# Editing a minibinder against a YCII-related domain protein

The target is a YCII-related domain-containing protein from Ophiocordyceps australis.

Target sequence: MASSIAKKYDFIVLVPDKPNAQAKRLQVRPLHMQKLTPKVESGTWKLGGAILNELPKDDNPNGFNFAGSALICVAENKDQVIQQLRDDVYATEGVWDVDNAQIYPFICATR

Starting binder sequence: SFEESEEEIIEELKKMNREDRIERRQELYERLFQLSQKPEKTKEDREEAEFLKNALRKIIKKFFPKHEYLNQQIIDDNDRFLNQ

A model of the two together, with the target as the first chain:
Amino acid sequence: MASSIAKKYDFIVLVPDKPNAQAKRLQVRPLHMQKLTPKVESGTWKLGGAILNELPKDDNPNGFNFAGSALICVAENKDQVIQQLRDDVYATEGVWDVDNAQIYPFICATR
Amino acid sequence: SFEESEEEIIEELKKMNREDRIERRQELYERLFQLSQKPEKTKEDREEAEFLKNALRKIIKKFFPKHEYLNQQIIDDNDRFLNQ
Repeated sequence: MASSIAKKYDFIVLVPDKPNAQAKRLQVRPLHMQKLTPKVESGTWKLGGAILNELPKDDNPNGFNFAGSALICVAENKDQVIQQLRDDVYATEGVWDVDNAQIYPFICATR
Repeated sequence: SFEESEEEIIEELKKMNREDRIERRQELYERLFQLSQKPEKTKEDREEAEFLKNALRKIIKKFFPKHEYLNQQIIDDNDRFLNQ
């Protein structure tokens, strides 16, 4: 019997980029950022950012050595988190290696 | 659209609820992205993109201040392609 109140949890997510994805990532980054904004505003994504293989040399994303993305996603279960990742332009355009994403339930001790 | 002034857009947004304001902002973002990705940009394309950037900056500051940094980054990201 389904619960009358669906409980949601935080999940910490580390999703690597696919090999040789940097050019595609930079090309579609504006669209990715546009589409994630409502998710942040609604609280579905509590944190989002890029993972780098090394410290950046300046503030220009064109020079960043991207390794992937880190997120805090809100969902009922891990399968819903995977679906949120697969729906993202980074997944549909071949940037994220969703099959190798690390996804864990997460209890946030700070804000 | 290019035919609208920034003032007209702002006045329409004042009349909208939050969901409609978000939808309108996303429409403006989508148009800016389309312009940024065109392989050859006309003078009119560049004028429209400049209008959209200016309107969006005002809209973000006035109606979406909580996430201003995130929203401003979207404009900056598109601008990198508009200057190429």

All structures and binding effects described here are inferred by computation, not observed in experiments.

## I22V, Y29E and R80M

With I22V, Y29E and R80M, the variant ranks far worse. In the parent, binder Ile22 grazes target Glu41, binder Tyr29 rests against target Gln34, and binder Arg80 lies on target Pro61, near the like-charged target Arg29. Removing that possible repulsion does not rescue the combination, which has no reliable modelled placement.

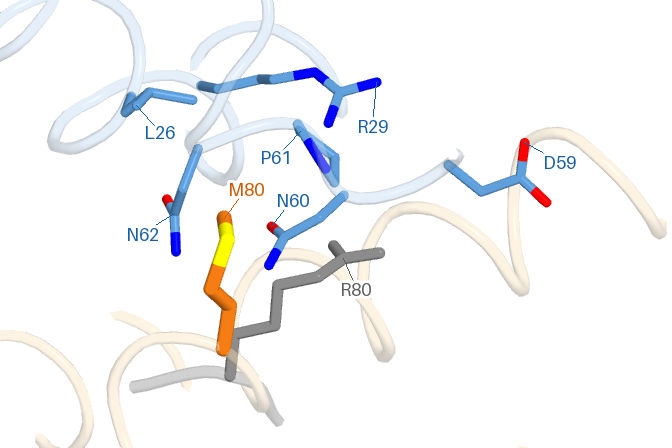
R80M near target Arg29 and Pro61, with the old side chain gray, the new one orange and target residues blue. The close-ups each come from a single predicted structure, whose polar contacts are dashed; the discussion ignores those that don't recur across predictions.

## F33Y and D77E

The predicted effect of F33Y with D77E is positive, and this variant becomes the parent. Binder Tyr33 covers target Pro30 and Leu31, as phenylalanine did. Binder Glu77, a carbon longer than aspartate, keeps the salt bridge to target Arg29 and also reaches target Met33. Elsewhere, binder Asn71 gains a hydrogen bond to target Glu41. The added reach may help, but neither edit is tested alone.

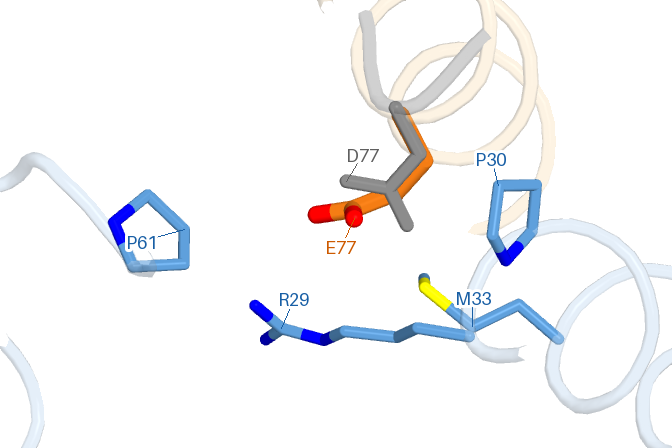
D77E beside target Arg29, Pro30 and Met33.

## Y33E, F64P and F81H

Combining Y33E, F64P and F81H is predicted to be very harmful. No dependable complex emerges. The parent's Tyr33 and Phe81 both cover target Pro30, so more polar replacements plausibly spoil a hydrophobic patch. Binder Phe64 hardly meets the target, although proline could distort its loop.

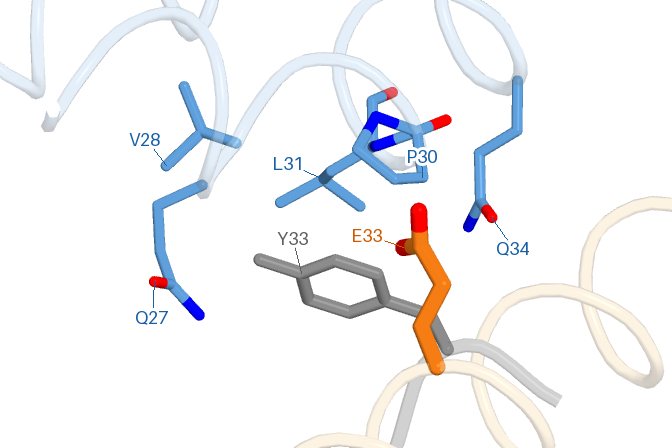
Y33E overlaid on the earlier pose, near target Pro30 and Leu31.

## Q37R and N71Q

The Q37R and N71Q pair ranks far below the parent. Binder Arg37 gains a hydrogen bond to the backbone of target Gln27, but binder Gln71 trades the bond to target Glu41 for contact with target Thr37. Packing also slips, between binder Leu70 and target Val40 and between binder Glu77 and target Arg29 and Met33. These losses seem to outweigh the new bond.

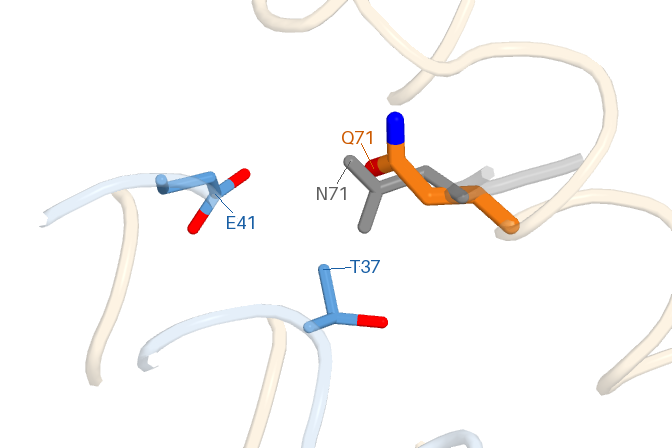
N71Q with target Thr37 and Glu41.

## R25Y, E77L and F81K

R25Y, E77L and F81K together have a strongly negative predicted effect. The binder can no longer be placed with confidence. The edits remove the charges that paired with target Glu41 and Arg29, and put lysine where a ring covered target Pro30. Any of these could contribute.

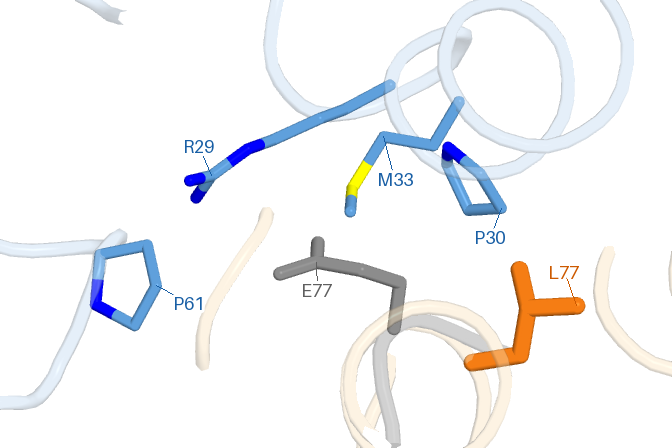
E77L overlaid on the earlier pose, near target Arg29, Pro30 and Met33.

## Y29H, N78T and R80Q

The variant carrying Y29H, N78T and R80Q ranks worse. Binder His29 stays against target Gln34 and adds a backbone hydrogen bond, while binder position 78 remains marginal. Binder Gln80 loses arginine's packing against target Pro61 and hydrogen bond to target Asn62, perhaps because it is shorter. The bond from binder Asn71 to target Glu41 also disappears.

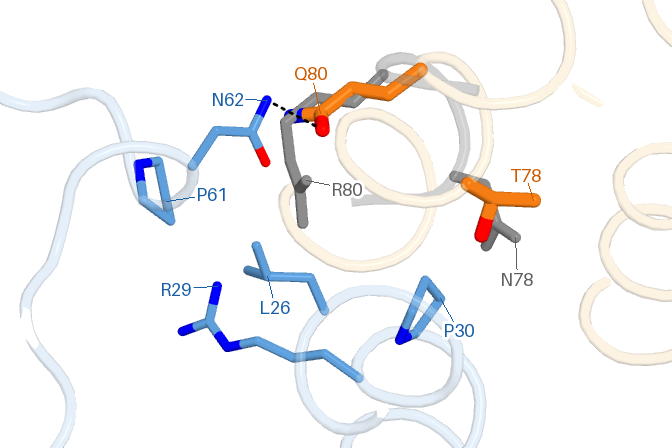
R80Q and N78T around target Pro30, Pro61 and Asn62.

## Y29I and Y33S

Y29I with Y33S ranks much worse, leaving no trustworthy binding pose. Both binder tyrosines on this stretch of the second helix give way to smaller residues. That probably uncovers target Pro30, Leu31 and Gln34.

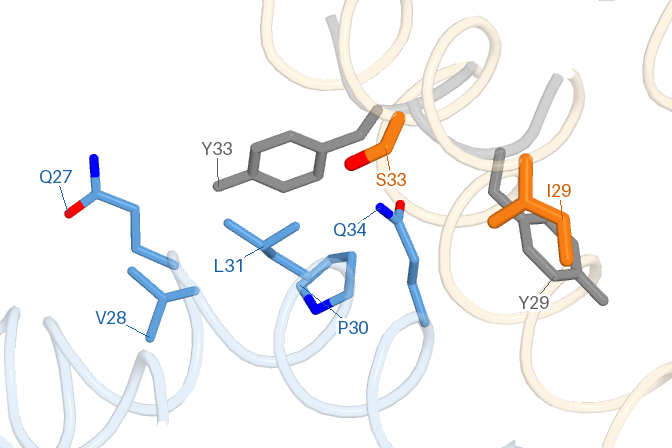
Y33S and Y29I near target Pro30, Leu31 and Gln34.

## F81L

On its own, F81L is predicted to be helpful, and it is carried forward. Binder Leu81 meets target Gln27 and Pro30, as the ring did. Binder Gln37 and Arg80 gain hydrogen bonds to the backbones of target Gln27 and Leu26, respectively, while binder Asn71 loses its bond to target Glu41. A smaller, still hydrophobic side chain may let this end of the interface settle closer.

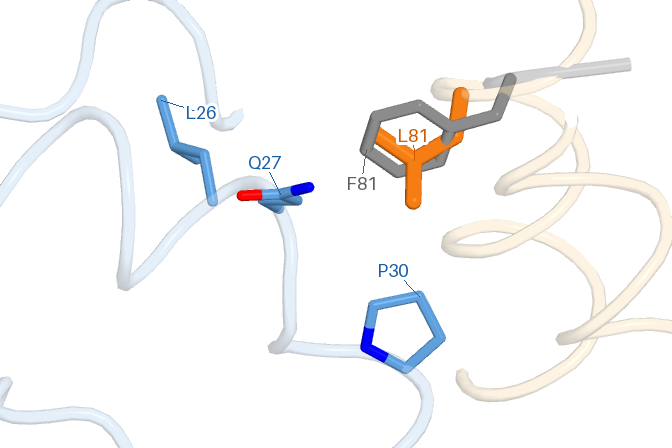
F81L next to target Leu26, Gln27 and Pro30.

## Y29Q and Q37R

For Y29Q plus Q37R, the predicted effect is negative. Binder Gln29 still lies against target Gln34. Binder Arg37, however, holds no stable contact, whereas glutamine hydrogen-bonded to target Gln27, including its backbone. That loss is a plausible cause.

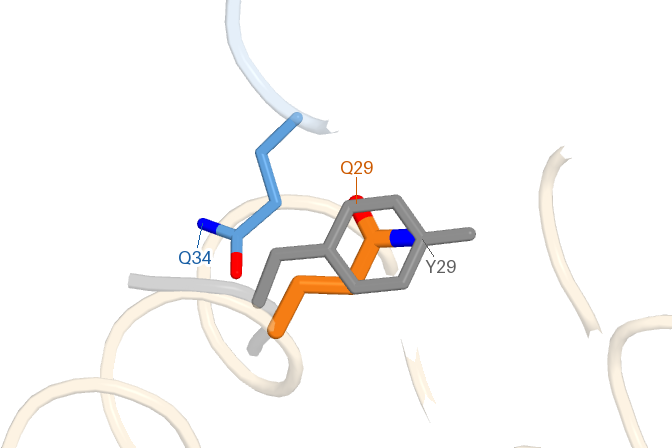
Y29Q beside target Gln34.

## H67Y

H67Y is predicted to be harmless but no improvement, so the parent stays. In the binder's loop, tyrosine keeps histidine's contact with target Glu41 and extends to target Val40. Extra contact alone does not guarantee a better rank.

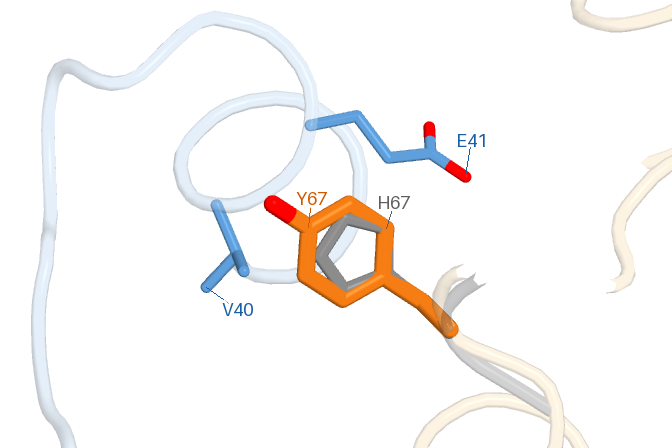
H67Y with target Val40 and Glu41.

## Y33L and Q37M

Introducing Y33L and Q37M makes the design rank worse. Binder Leu33 still covers target Pro30 and Leu31 and adds target Gln34, but binder Met37 cannot form glutamine's side-chain hydrogen bonds to target Gln27. Binder Glu30 also loses its bond to target Gln34. Lost polar anchoring may matter more than the packing gained.

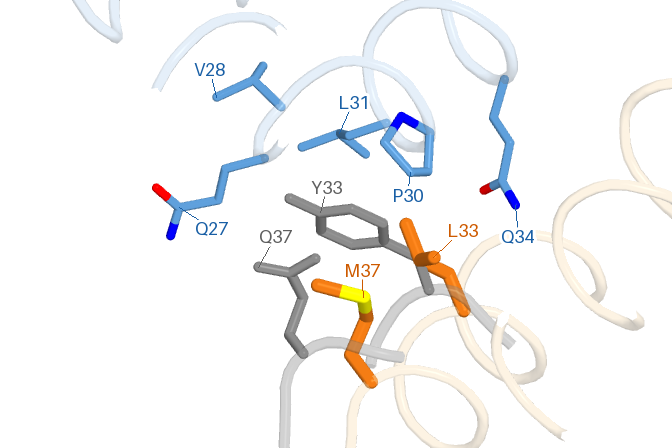
Y33L and Q37M near target Gln27, Pro30, Leu31 and Gln34.

## R25Q and Q84N

R25Q with Q84N is predicted to be harmful. Neutral binder Gln25 gives up the salt bridge to target Glu41, and binder Arg18 takes it over, apparently without fully compensating. The binder's terminal residue only brushes target Asn62 in either form, so suspicion falls on R25Q.

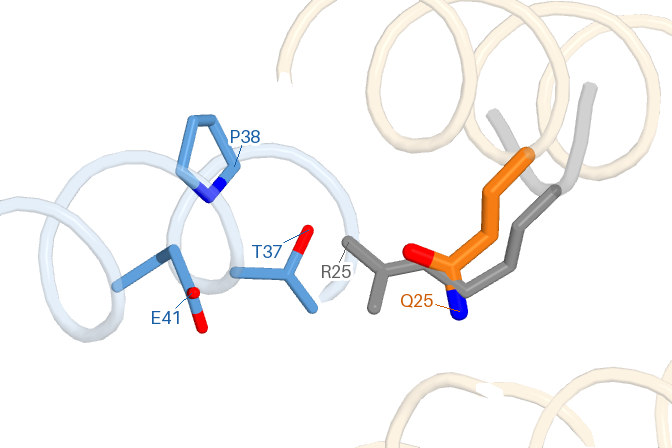
R25Q near target Thr37, Pro38 and Glu41.

## E30Y, H67Y and N71H

Together, E30Y, H67Y and N71H rank better and define a new parent. Binder Tyr30 exchanges a hydrogen bond to target Gln34 for packing against target Leu31, a nonpolar partner suited to a ring. Binder Tyr67 spans target Val40 and Glu41, and binder His71 hydrogen-bonds to that glutamate, which asparagine was only skimming. Since H67Y alone was neutral, the gain likely needs at least one of the other edits.

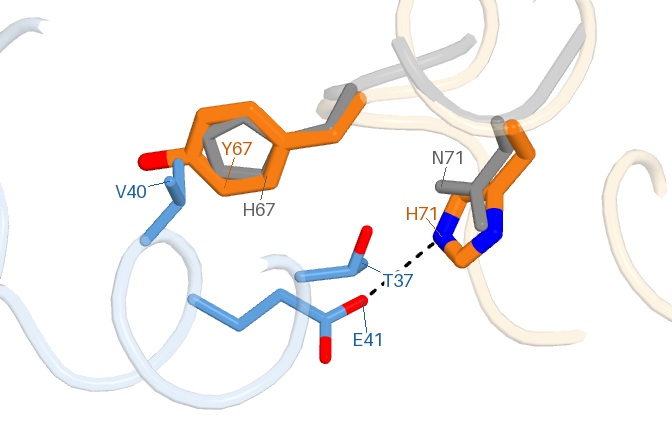
H67Y and N71H beside target Thr37, Val40 and Glu41.

## R25K, F64Y and R80K

The set R25K, F64Y and R80K has a negative predicted effect. Binder Lys25 keeps the salt bridge to target Glu41, and binder Tyr64 now leans on that residue. Binder Lys80, though, loses arginine's hold on target Leu26, Pro61 and Asn62, and binder Gln37 releases target Gln27. Charge alone seems insufficient at binder position 80, where arginine's broad guanidinium group offers more hydrogen-bond donors.

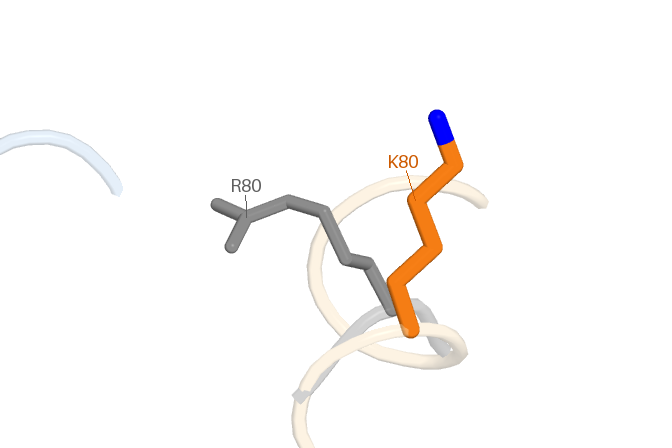
R80K with the old binder laid onto the new pose, and no target residue near enough to draw.

## R25K, Y29S and F64Y

With R25K, Y29S and F64Y, the variant ranks below the parent. This time binder Lys25 finds no lasting partner, suggesting that lysine bridges to target Glu41 less dependably than arginine. Binder Ser29 adds a hydrogen bond to target Gln34, but binder Tyr64 stays peripheral and binder Arg80 leaves target Pro61.

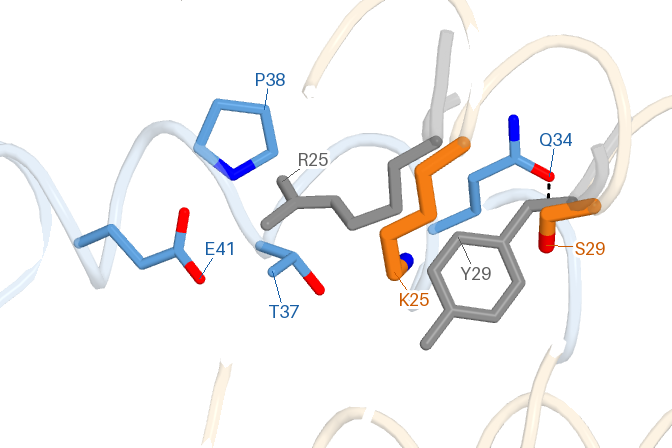
Y29S and R25K near target Gln34 and Glu41.

## R25M

R25M alone is predicted to be harmful. Methionine is long but uncharged, and loses the salt bridge to target Glu41. Binder Arg18 again steps in, while binder His71 loses its bond to the same glutamate. This single edit gives the clearest support for keeping binder Arg25.

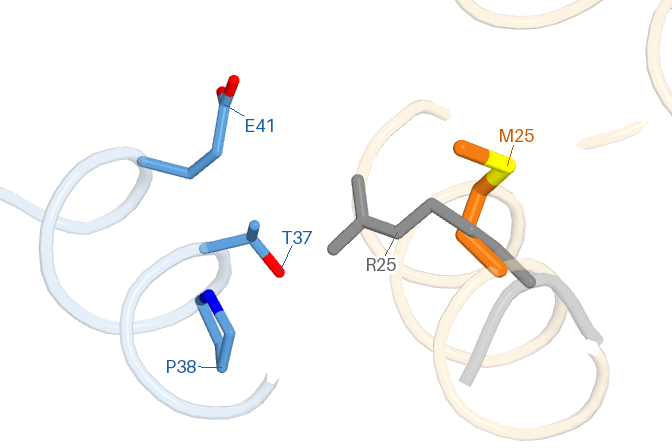
R25M near target Thr37, Pro38 and Glu41.

## The best design and what the target wants

The best design carries E30Y, F33Y, H67Y, N71H, D77E and F81L. It ranks far better than the start, and its interface is predicted with confidence.

Final binder sequence: SFEESEEEIIEELKKMNREDRIERRQELYYRLYQLSQKPEKTKEDREEAEFLKNALRKIIKKFFPKYEYLHQQIIDENDRLLNQ

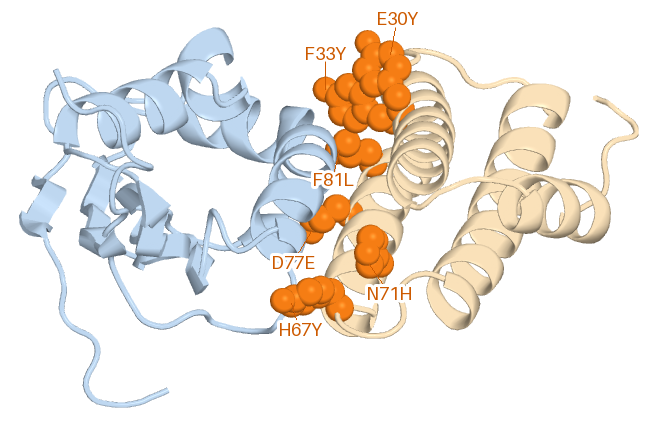
The final complex, with the target pale blue, the binder pale orange and the changed side chains as orange spheres.

The predictions favor nonpolar cover over the target's helical face. Binder Tyr30, Tyr33 and Leu81 cover the patch formed by target Pro30 and Leu31, and binder Tyr29 rests on target Gln34. Binder Leu70 and Ile74, never edited, extend the packing from target Met33 to Val40.

Around this, the predictions favor well-matched polar partners. Target Glu41 pairs with binder Arg25 and His71, and target Arg29 with binder Glu77. Binder Gln37 hydrogen-bonds to target Gln27, while binder Arg80 reaches target Leu26, Pro61 and Asn62.

The changes to avoid are replacing binder Arg25 or Arg80, even with lysine, giving up Gln37 or Tyr29, and putting charged or small polar residues at binder positions 33 and 81. Apart from the Arg25 result, these cautions rest on combined edits, so the individual contributions remain uncertain.